Student: Which surface of bud emergence protein 1, a yeast scaffold protein involved in cell polarity, does this nanobody cover? Here are the two chains, each numbered sequentially from its first residue.
Target sequence: GPLGSLYAIVLYDFKAEKADELTTYVGENLFICAHHNCEWFIAKPIGRLGGPGLVPVGFVSIIDIATGYATGNDVIEDIKSVNLPTVQEWKSNIARYKASNISLGSVE
Starting nanobody sequence: QVQLQESGGGLVQAGGSLRLSCAASGSDVSSKAMGWYRQAPGKQREFVAISWSSGTNYAGSVKGRFTISRDNAKNTVYLQMNSLEPEDTAVYYCNVKINNLLYWGQGTQVTVSA

The two are predicted to dock like this:
Amino acid sequence: GPLGSLYAIVLYDFKAEKADELTTYVGENLFICAHHNCEWFIAKPIGRLGGPGLVPVGFVSIIDIATGYATGNDVIEDIKSVNLPTVQEWKSNIARYKASNISLGSVE
Amino acid sequence: QVQLQESGGGLVQAGGSLRLSCAASGSDVSSKAMGWYRQAPGKQREFVAISWSSGTNYAGSVKGRFTISRDNAKNTVYLQMNSLEPEDTAVYYCNVKINNLLYWGQGTQVTVSA
């Protein structure tokens, strides 16, 4: 889409403890929509319903779509490479999109 | 370049305990997510436990019996394994994520006899 995004694979199980977190399991593929302080990603699962929700950056590996392998970059490099929005920026874009009659839940 | 060395595996009777260690060298891993996986013969490698800056998590099959911990001064992560069952028999691997790459140890064999 028009927003910058990343593709990731889950390396460790994460169990959500808050409503805005995404429970996810090793081996799942995630679409990464936003970041918070390079500590959390907003992510959506690929291949099942769920999300968007928060997942720790340390629990996933960013995949280079062209090679199919991990990028080998630090998280800041990957964020910059696609201009991944901050959570604040992402929420602002979603708010304008919601003015067109779509509602999202706890990640607002 | 980071290298991981597991130790502490061996043969133990059901109900017994073992403590696995994973010493990291070549990089400071104190701020990194580090975990344990295991692979039994003929099975896929499966998640066991993870330690990260804000907490720990465990696979359901080991929760309550296994404990992951860290000694950052020694650049080492541990897996305390209690109440071992024959189903825990596997090669146990430590890993760490650095710059989107997983680095793995060579593994240590744990064998639990009935």

Tutor: It covers a patch built mostly from loops and strands. On the target, L11, Y12, D13 and F14 form one edge, the stretch from P56 to I62 runs through the middle, and the loop from A70 to D74 lies at the far side, with D78 close by. The nanobody's Y37, F47 and I50 pack on the target's Y12, while its W52 sits against F14, P56 and F59. Its third loop, CDR3, reaches across to the strand and the far loop. The structures and effects we discuss are all computed; no binding measurement supports any of them.

Student: The first edit is N100Y, in CDR3. What does N100 do in the baseline?

Tutor: A great deal. Its backbone hydrogen-bonds to the target's S61, and its side chain packs on S61 and I62, hydrogen-bonds to the backbone of I62 and N73, and also bonds with T71 and D78. N100Y is predicted to be severely damaging, so the baseline stays as it was. The model finds no dependable placement for the variant. Tyrosine is much larger than asparagine and lacks its amide, which probably costs it this polar site.

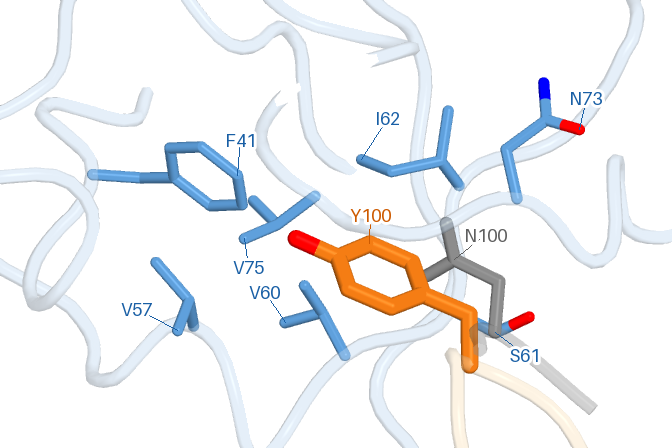
Close-up of N100Y, with the old side chain in gray, the new one in orange and the target's F41, V57, V60, S61, I62, N73 and V75 in blue. Only one of the repeated predictions is pictured each time, with dashes for its possible hydrogen bonds; the discussion ignores those that don't recur across predictions.

Student: Next is W52D, in CDR2. W52 packs on the target's F14, P56 and F59. How does aspartate do there?

Tutor: The predicted effect is strongly negative, and the edit is dropped. No trustworthy pose comes out of the model. A likely reason is that a small, charged side chain can't replace a broad aromatic one beside greasy neighbors.

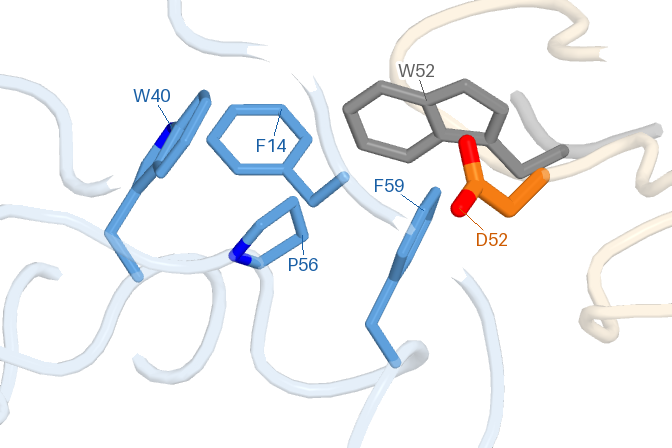
Close-up of W52D, laid onto the earlier design's pose, with the target's F14, W40, P56 and F59.

Student: What about L102D, at the end of CDR3? The old leucine packs on the target's L11.

Tutor: This design is predicted to weaken binding by a wide margin, so L102 remains. Again the model can't place the complex with confidence. Putting a negative charge where one greasy side chain meets another is the probable problem.

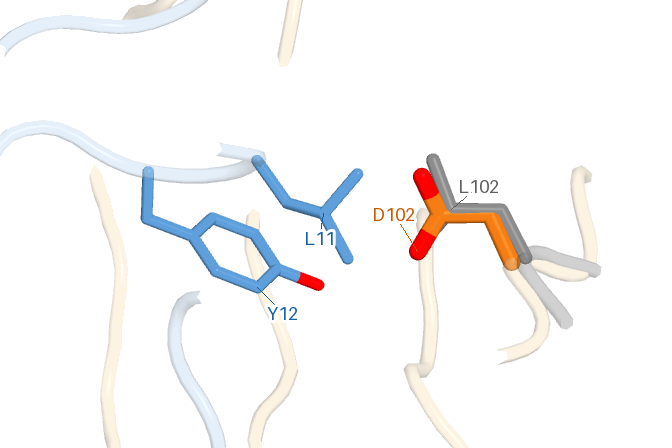
Close-up of L102D, laid onto the earlier design's pose, with the target's L11 and Y12.

Student: S31G is in CDR1. Does S31 touch the target at all?

Tutor: Not steadily, and neither does G31. The edit is predicted to be tolerated, with affinity about level, and the baseline is kept. Elsewhere, K97 no longer packs on the target's G58, and K63 is no longer close to K15, a pairing of like charges. With no contact at position 31 itself, a near-neutral result is unsurprising.

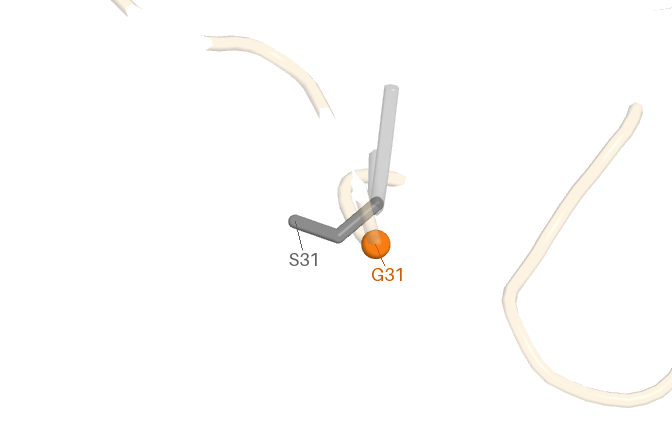
Close-up of S31G, where no target residue is close enough to be drawn.

Student: Now N99S, in CDR3. N99 packs on the target's N73 and D74. Does a shorter polar residue help or hurt?

Tutor: Predicted affinity increases clearly, and N99S is carried forward into the baseline. S99 gives up the packing but gains a hydrogen bond to the target's D74. Serine is small and polar, which may suit a spot beside an acidic residue.

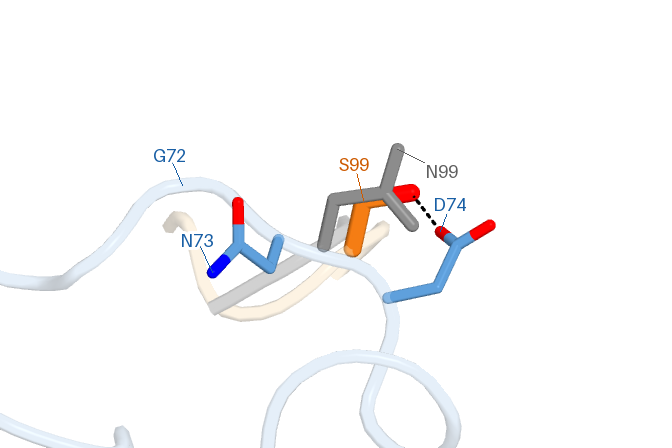
Close-up of N99S, with the target's G72, N73 and D74.

Student: Back to position 100 with N100T. In this baseline N100 still bonds to S61 through its backbone, packs on S61 and I62, and uses its side chain to bond with the backbone of I62 and with T71 and D78. Threonine is polar too, so is that enough?

Tutor: Apparently not: the edit is predicted to be highly damaging and is not kept. The modelled pose becomes unreliable. Threonine has a hydroxyl but no amide, so it probably can't satisfy as many polar partners.

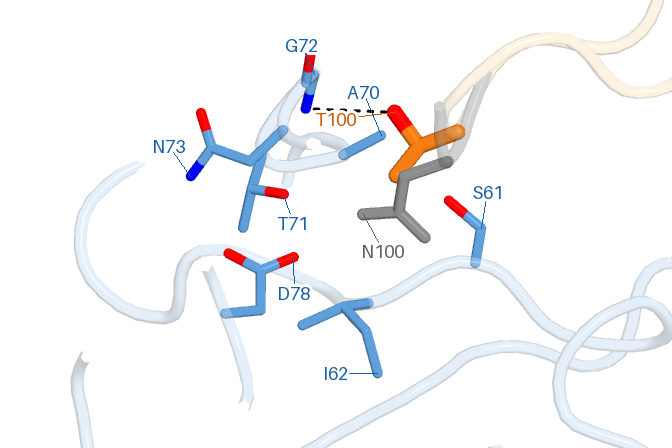
Close-up of N100T, with the target's S61, I62, A70, T71, G72, N73 and D78.

Student: G35W puts a very large side chain in CDR1. What is G35 near?

Tutor: It only just reaches the target's Y12. The tryptophan design has a strongly negative predicted effect, and G35 stays. The model has no settled pose to offer. The sheer size of the new side chain is the likeliest cause, though without a reliable pose we can't point to a specific clash.

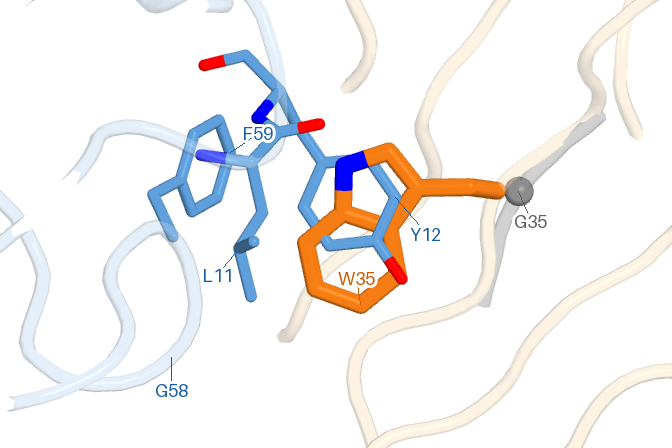
Close-up of G35W, laid onto the earlier design's pose, with the target's L11, Y12, G58 and F59.

Student: N95L swaps a polar CDR3 residue for a greasy one of similar size. N95 both packs on the target's Y12 and hydrogen-bonds to it. Which matters more?

Tutor: The design is predicted to weaken binding greatly, so it goes no further. Its pose can't be trusted either. Leucine could still pack, but it can't make a side-chain hydrogen bond, so the lost polar contact with Y12 is a reasonable suspect.

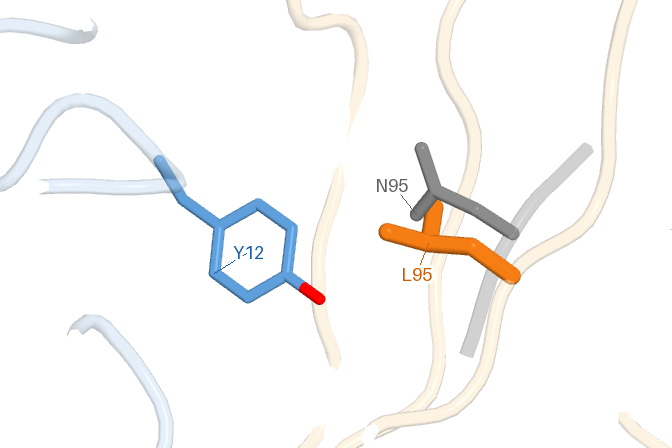
Close-up of N95L, with the target's Y12.

Student: With N100G, the side chain disappears altogether. What happens to N100's contacts with S61, I62, T71 and D78?

Tutor: Only the backbone hydrogen bond to the target's S61 survives. Predicted affinity decreases, plainly but less drastically than with tyrosine or threonine, and the baseline is unchanged. Losing every side-chain contact fits a decline. The contacts don't explain why glycine fares better than threonine.

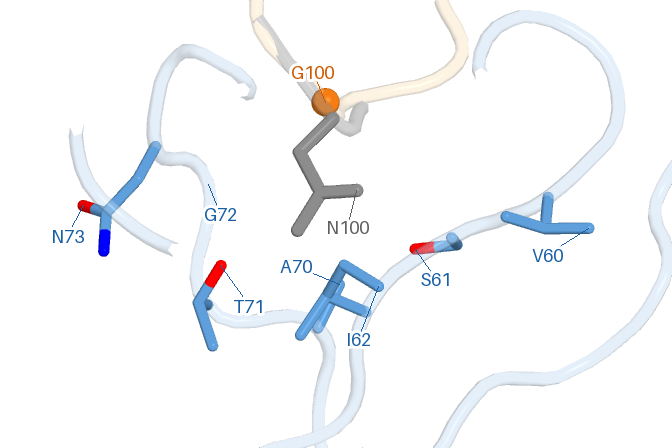
Close-up of N100G, with the target's V60, S61, I62, A70, T71, G72 and N73.

Student: K97H is also in CDR3. K97 packs on the target's L11 and G58 and bonds to the backbone of V57 and V60. Can histidine cover the same ground?

Tutor: It can, and the edit is predicted to be clearly advantageous, so H97 joins S99 in the baseline. H97 still packs on L11 and G58, and its side chain now bonds to the backbone of G58 and V60. Because the contacts are so similar, they don't really account for the gain. Histidine's ring, shorter and less charged than lysine's chain, may simply suit the site better.

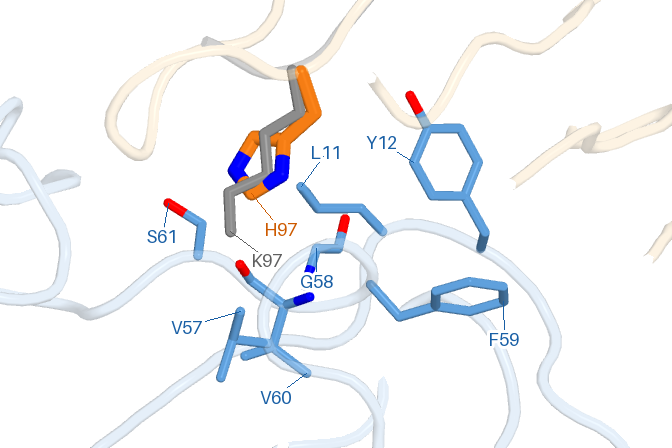
Close-up of K97H, with the target's L11, Y12, V57, G58, F59, V60 and S61.

Student: N100I keeps some bulk at position 100 but removes the polarity. N100 is again bonded to the backbone of both I62 and N73, as well as to T71 and D78. What is the verdict?

Tutor: A large loss: this edit is predicted to be very damaging, and N100 is retained. The model again lacks a convincing pose. A purely greasy side chain can't form any of those side-chain hydrogen bonds, which probably outweighs any packing on I62.

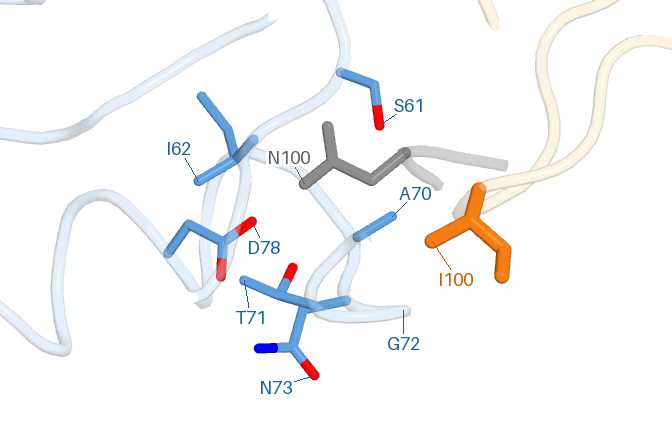
Close-up of N100I, with the target's S61, I62, A70, T71, G72, N73 and D78.

Student: L101I is a subtler edit in CDR3, one greasy residue for another. L101 packs on the target's G72. Does the shape matter?

Tutor: Not much, it seems. The edit is predicted to be tolerated, with no meaningful change, and L101 stays in the baseline. I101 has only a marginal contact with G72. Hydrogen bonds made by H97 to the backbone of V60, by S99 to D74 and by N100's backbone to S61 also vanish, while A33 gains packing on Y12. Those losses would suggest a worse result, so the contacts don't explain this one.

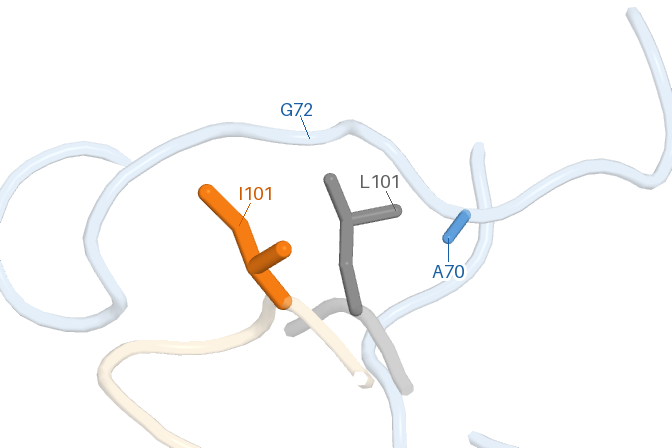
Close-up of L101I, with the target's A70 and G72.

Student: G35R returns to CDR1, where G35 lightly touches Y12. Does a long, charged side chain behave differently from tryptophan?

Tutor: No, the predicted effect is strongly negative here too, and glycine is kept. The complex can't be modelled with confidence. Tryptophan and arginine differ in chemistry but are both large, so limited room at this position is a fair inference.

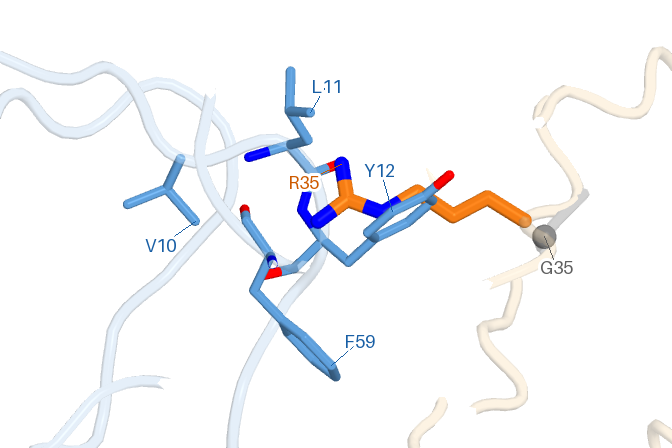
Close-up of G35R, laid onto the earlier design's pose, with the target's V10, L11, Y12 and F59.

Student: G55K adds a long, positively charged side chain to CDR2. Does G55 contribute anything now?

Tutor: It has no steady contact with the target. G55K is predicted to strengthen binding clearly, and K55 is carried forward. It packs on the target's E39, W40, P56 and F59 and forms a salt bridge with E39. Nearby, W52 trades packing on F14 and W40 for packing on E39 and V57, and A33 now packs on G58. Opposite charges meeting at E39 offer a simple likely reason.

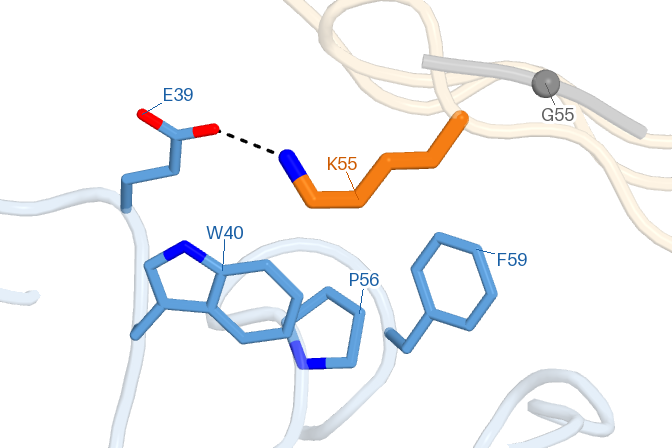
Close-up of G55K, with the target's E39, W40, P56 and F59.

Student: N95M tries another greasy residue in place of N95, which bonds to and packs on Y12. Might methionine's flexibility help?

Tutor: The model gives no sign of that. The design is predicted to be severely damaging and is set aside, with no reliable pose. Like leucine, methionine lacks asparagine's amide, so the same inference holds: packing alone is probably not enough beside Y12.

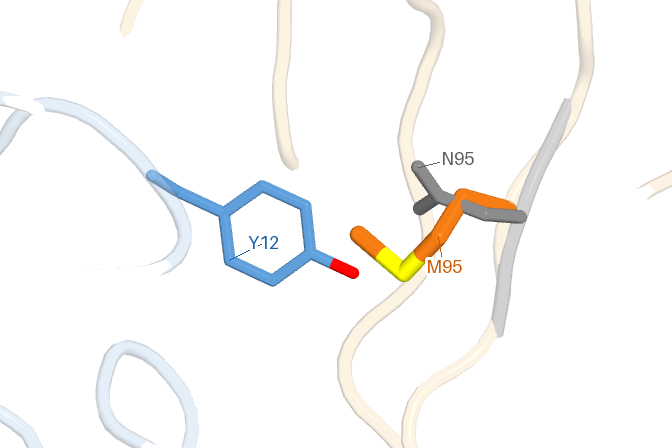
Close-up of N95M, laid onto the earlier design's pose, with the target's Y12.

Student: N100D is the closest match in size so far at position 100. How many of N100's contacts with S61, I62, N73, T71 and D78 does it keep?

Tutor: Many, yet predicted affinity still falls plainly, and the edit is rejected. D100 keeps its backbone bond to S61, its packing on S61 and I62, and its side-chain bonds to the backbone of I62 and to T71. It loses the bond to N73's backbone and now sits near the target's D78 with a like charge, which is probably unfavorable. H97's bond to the backbone of V60 and L101's packing on G72 are lost as well.

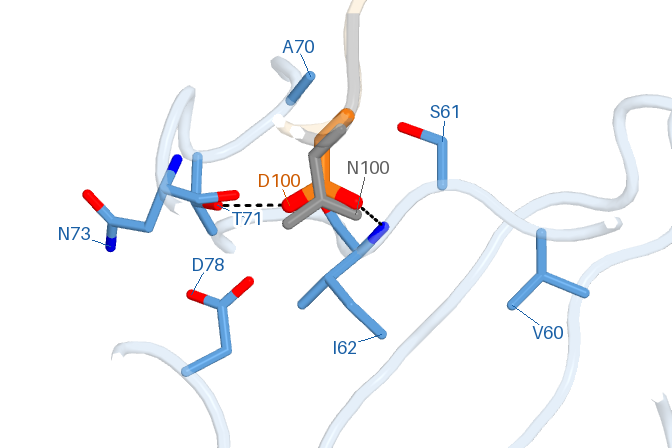
Close-up of N100D, with the target's V60, S61, I62, A70, T71, N73 and D78.

Student: Then what about the opposite charge? N100R would place a positive side chain where N100 now bonds with D78, T71 and the backbone of I62 and N73.

Tutor: It is predicted to weaken binding severely, so N100 stays. No dependable pose emerges. Attraction to D78 is evidently not enough in the model; arginine is much larger than asparagine, and that may be what rules it out.

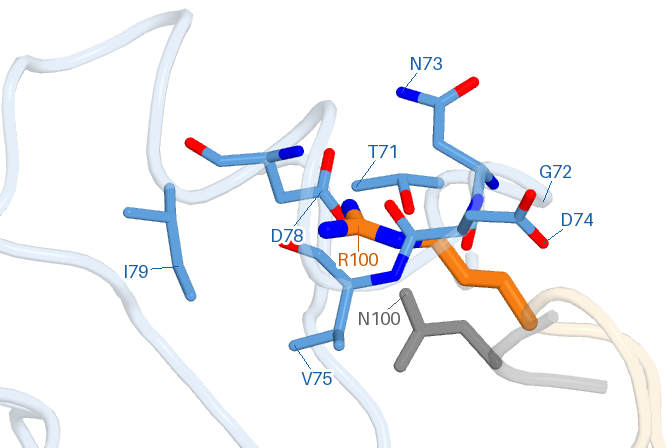
Close-up of N100R, laid onto the earlier design's pose, with the target's T71, G72, N73, D74, V75, D78 and I79.

Student: L102M keeps position 102 greasy. L102 packs on the target's L11. Is methionine an equal substitute?

Tutor: Not quite: the predicted effect is plainly negative, and leucine is kept. M102 packs on both L11 and Y12, while H97 loses its packing on G58. The gain and the loss are both small, so the contacts don't settle why this design does worse.

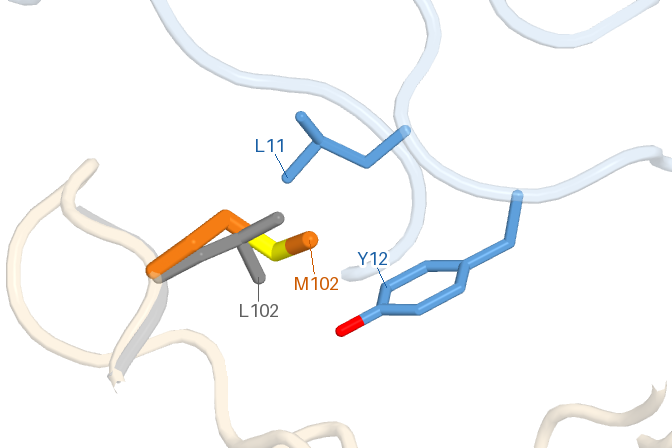
Close-up of L102M, with the target's L11 and Y12.

Student: So which design stands as the overall best?

Tutor: The one carrying N99S, K97H and G55K together. It is predicted to bind far better than the starting nanobody, and its modelled interface is confident.
Best design sequence: QVQLQESGGGLVQAGGSLRLSCAASGSDVSSKAMGWYRQAPGKQREFVAISWSSKTNYAGSVKGRFTISRDNAKNTVYLQMNSLEPEDTAVYYCNVHISNLLYWGQGTQVTVSA

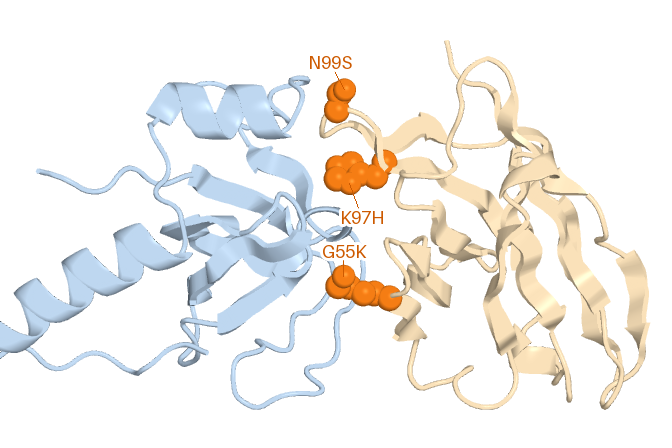
The whole final complex, with the target in pale blue, the binder in pale orange and the side chains that differ from the start as orange spheres.

Student: What does this target want from a binder, then?

Tutor: The predictions favor keeping asparagine at position 100, facing S61, I62, T71, N73 and D78. All seven replacements are predicted to do worse, whether larger, greasy, charged or stripped of a side chain. Position 95 also favors asparagine, which can both bond to and pack on Y12; the two greasy substitutes fail badly.

Around the target's aromatic and greasy residues, a broad aromatic at 52 and leucine at 102 are favored, and a negative charge is best avoided at either. Beside them, a lysine at 55 can reach E39. Small serine suits position 99 near D74, and histidine is preferred over lysine at 97, though the reason there is less clear.

Position 35 seems to need something small, since both bulky edits are strongly disfavored. Positions 31 and 101 look more forgiving, but only one edit was tried at each. All of this remains a set of predictions, and whether any of these designs really binds is unknown.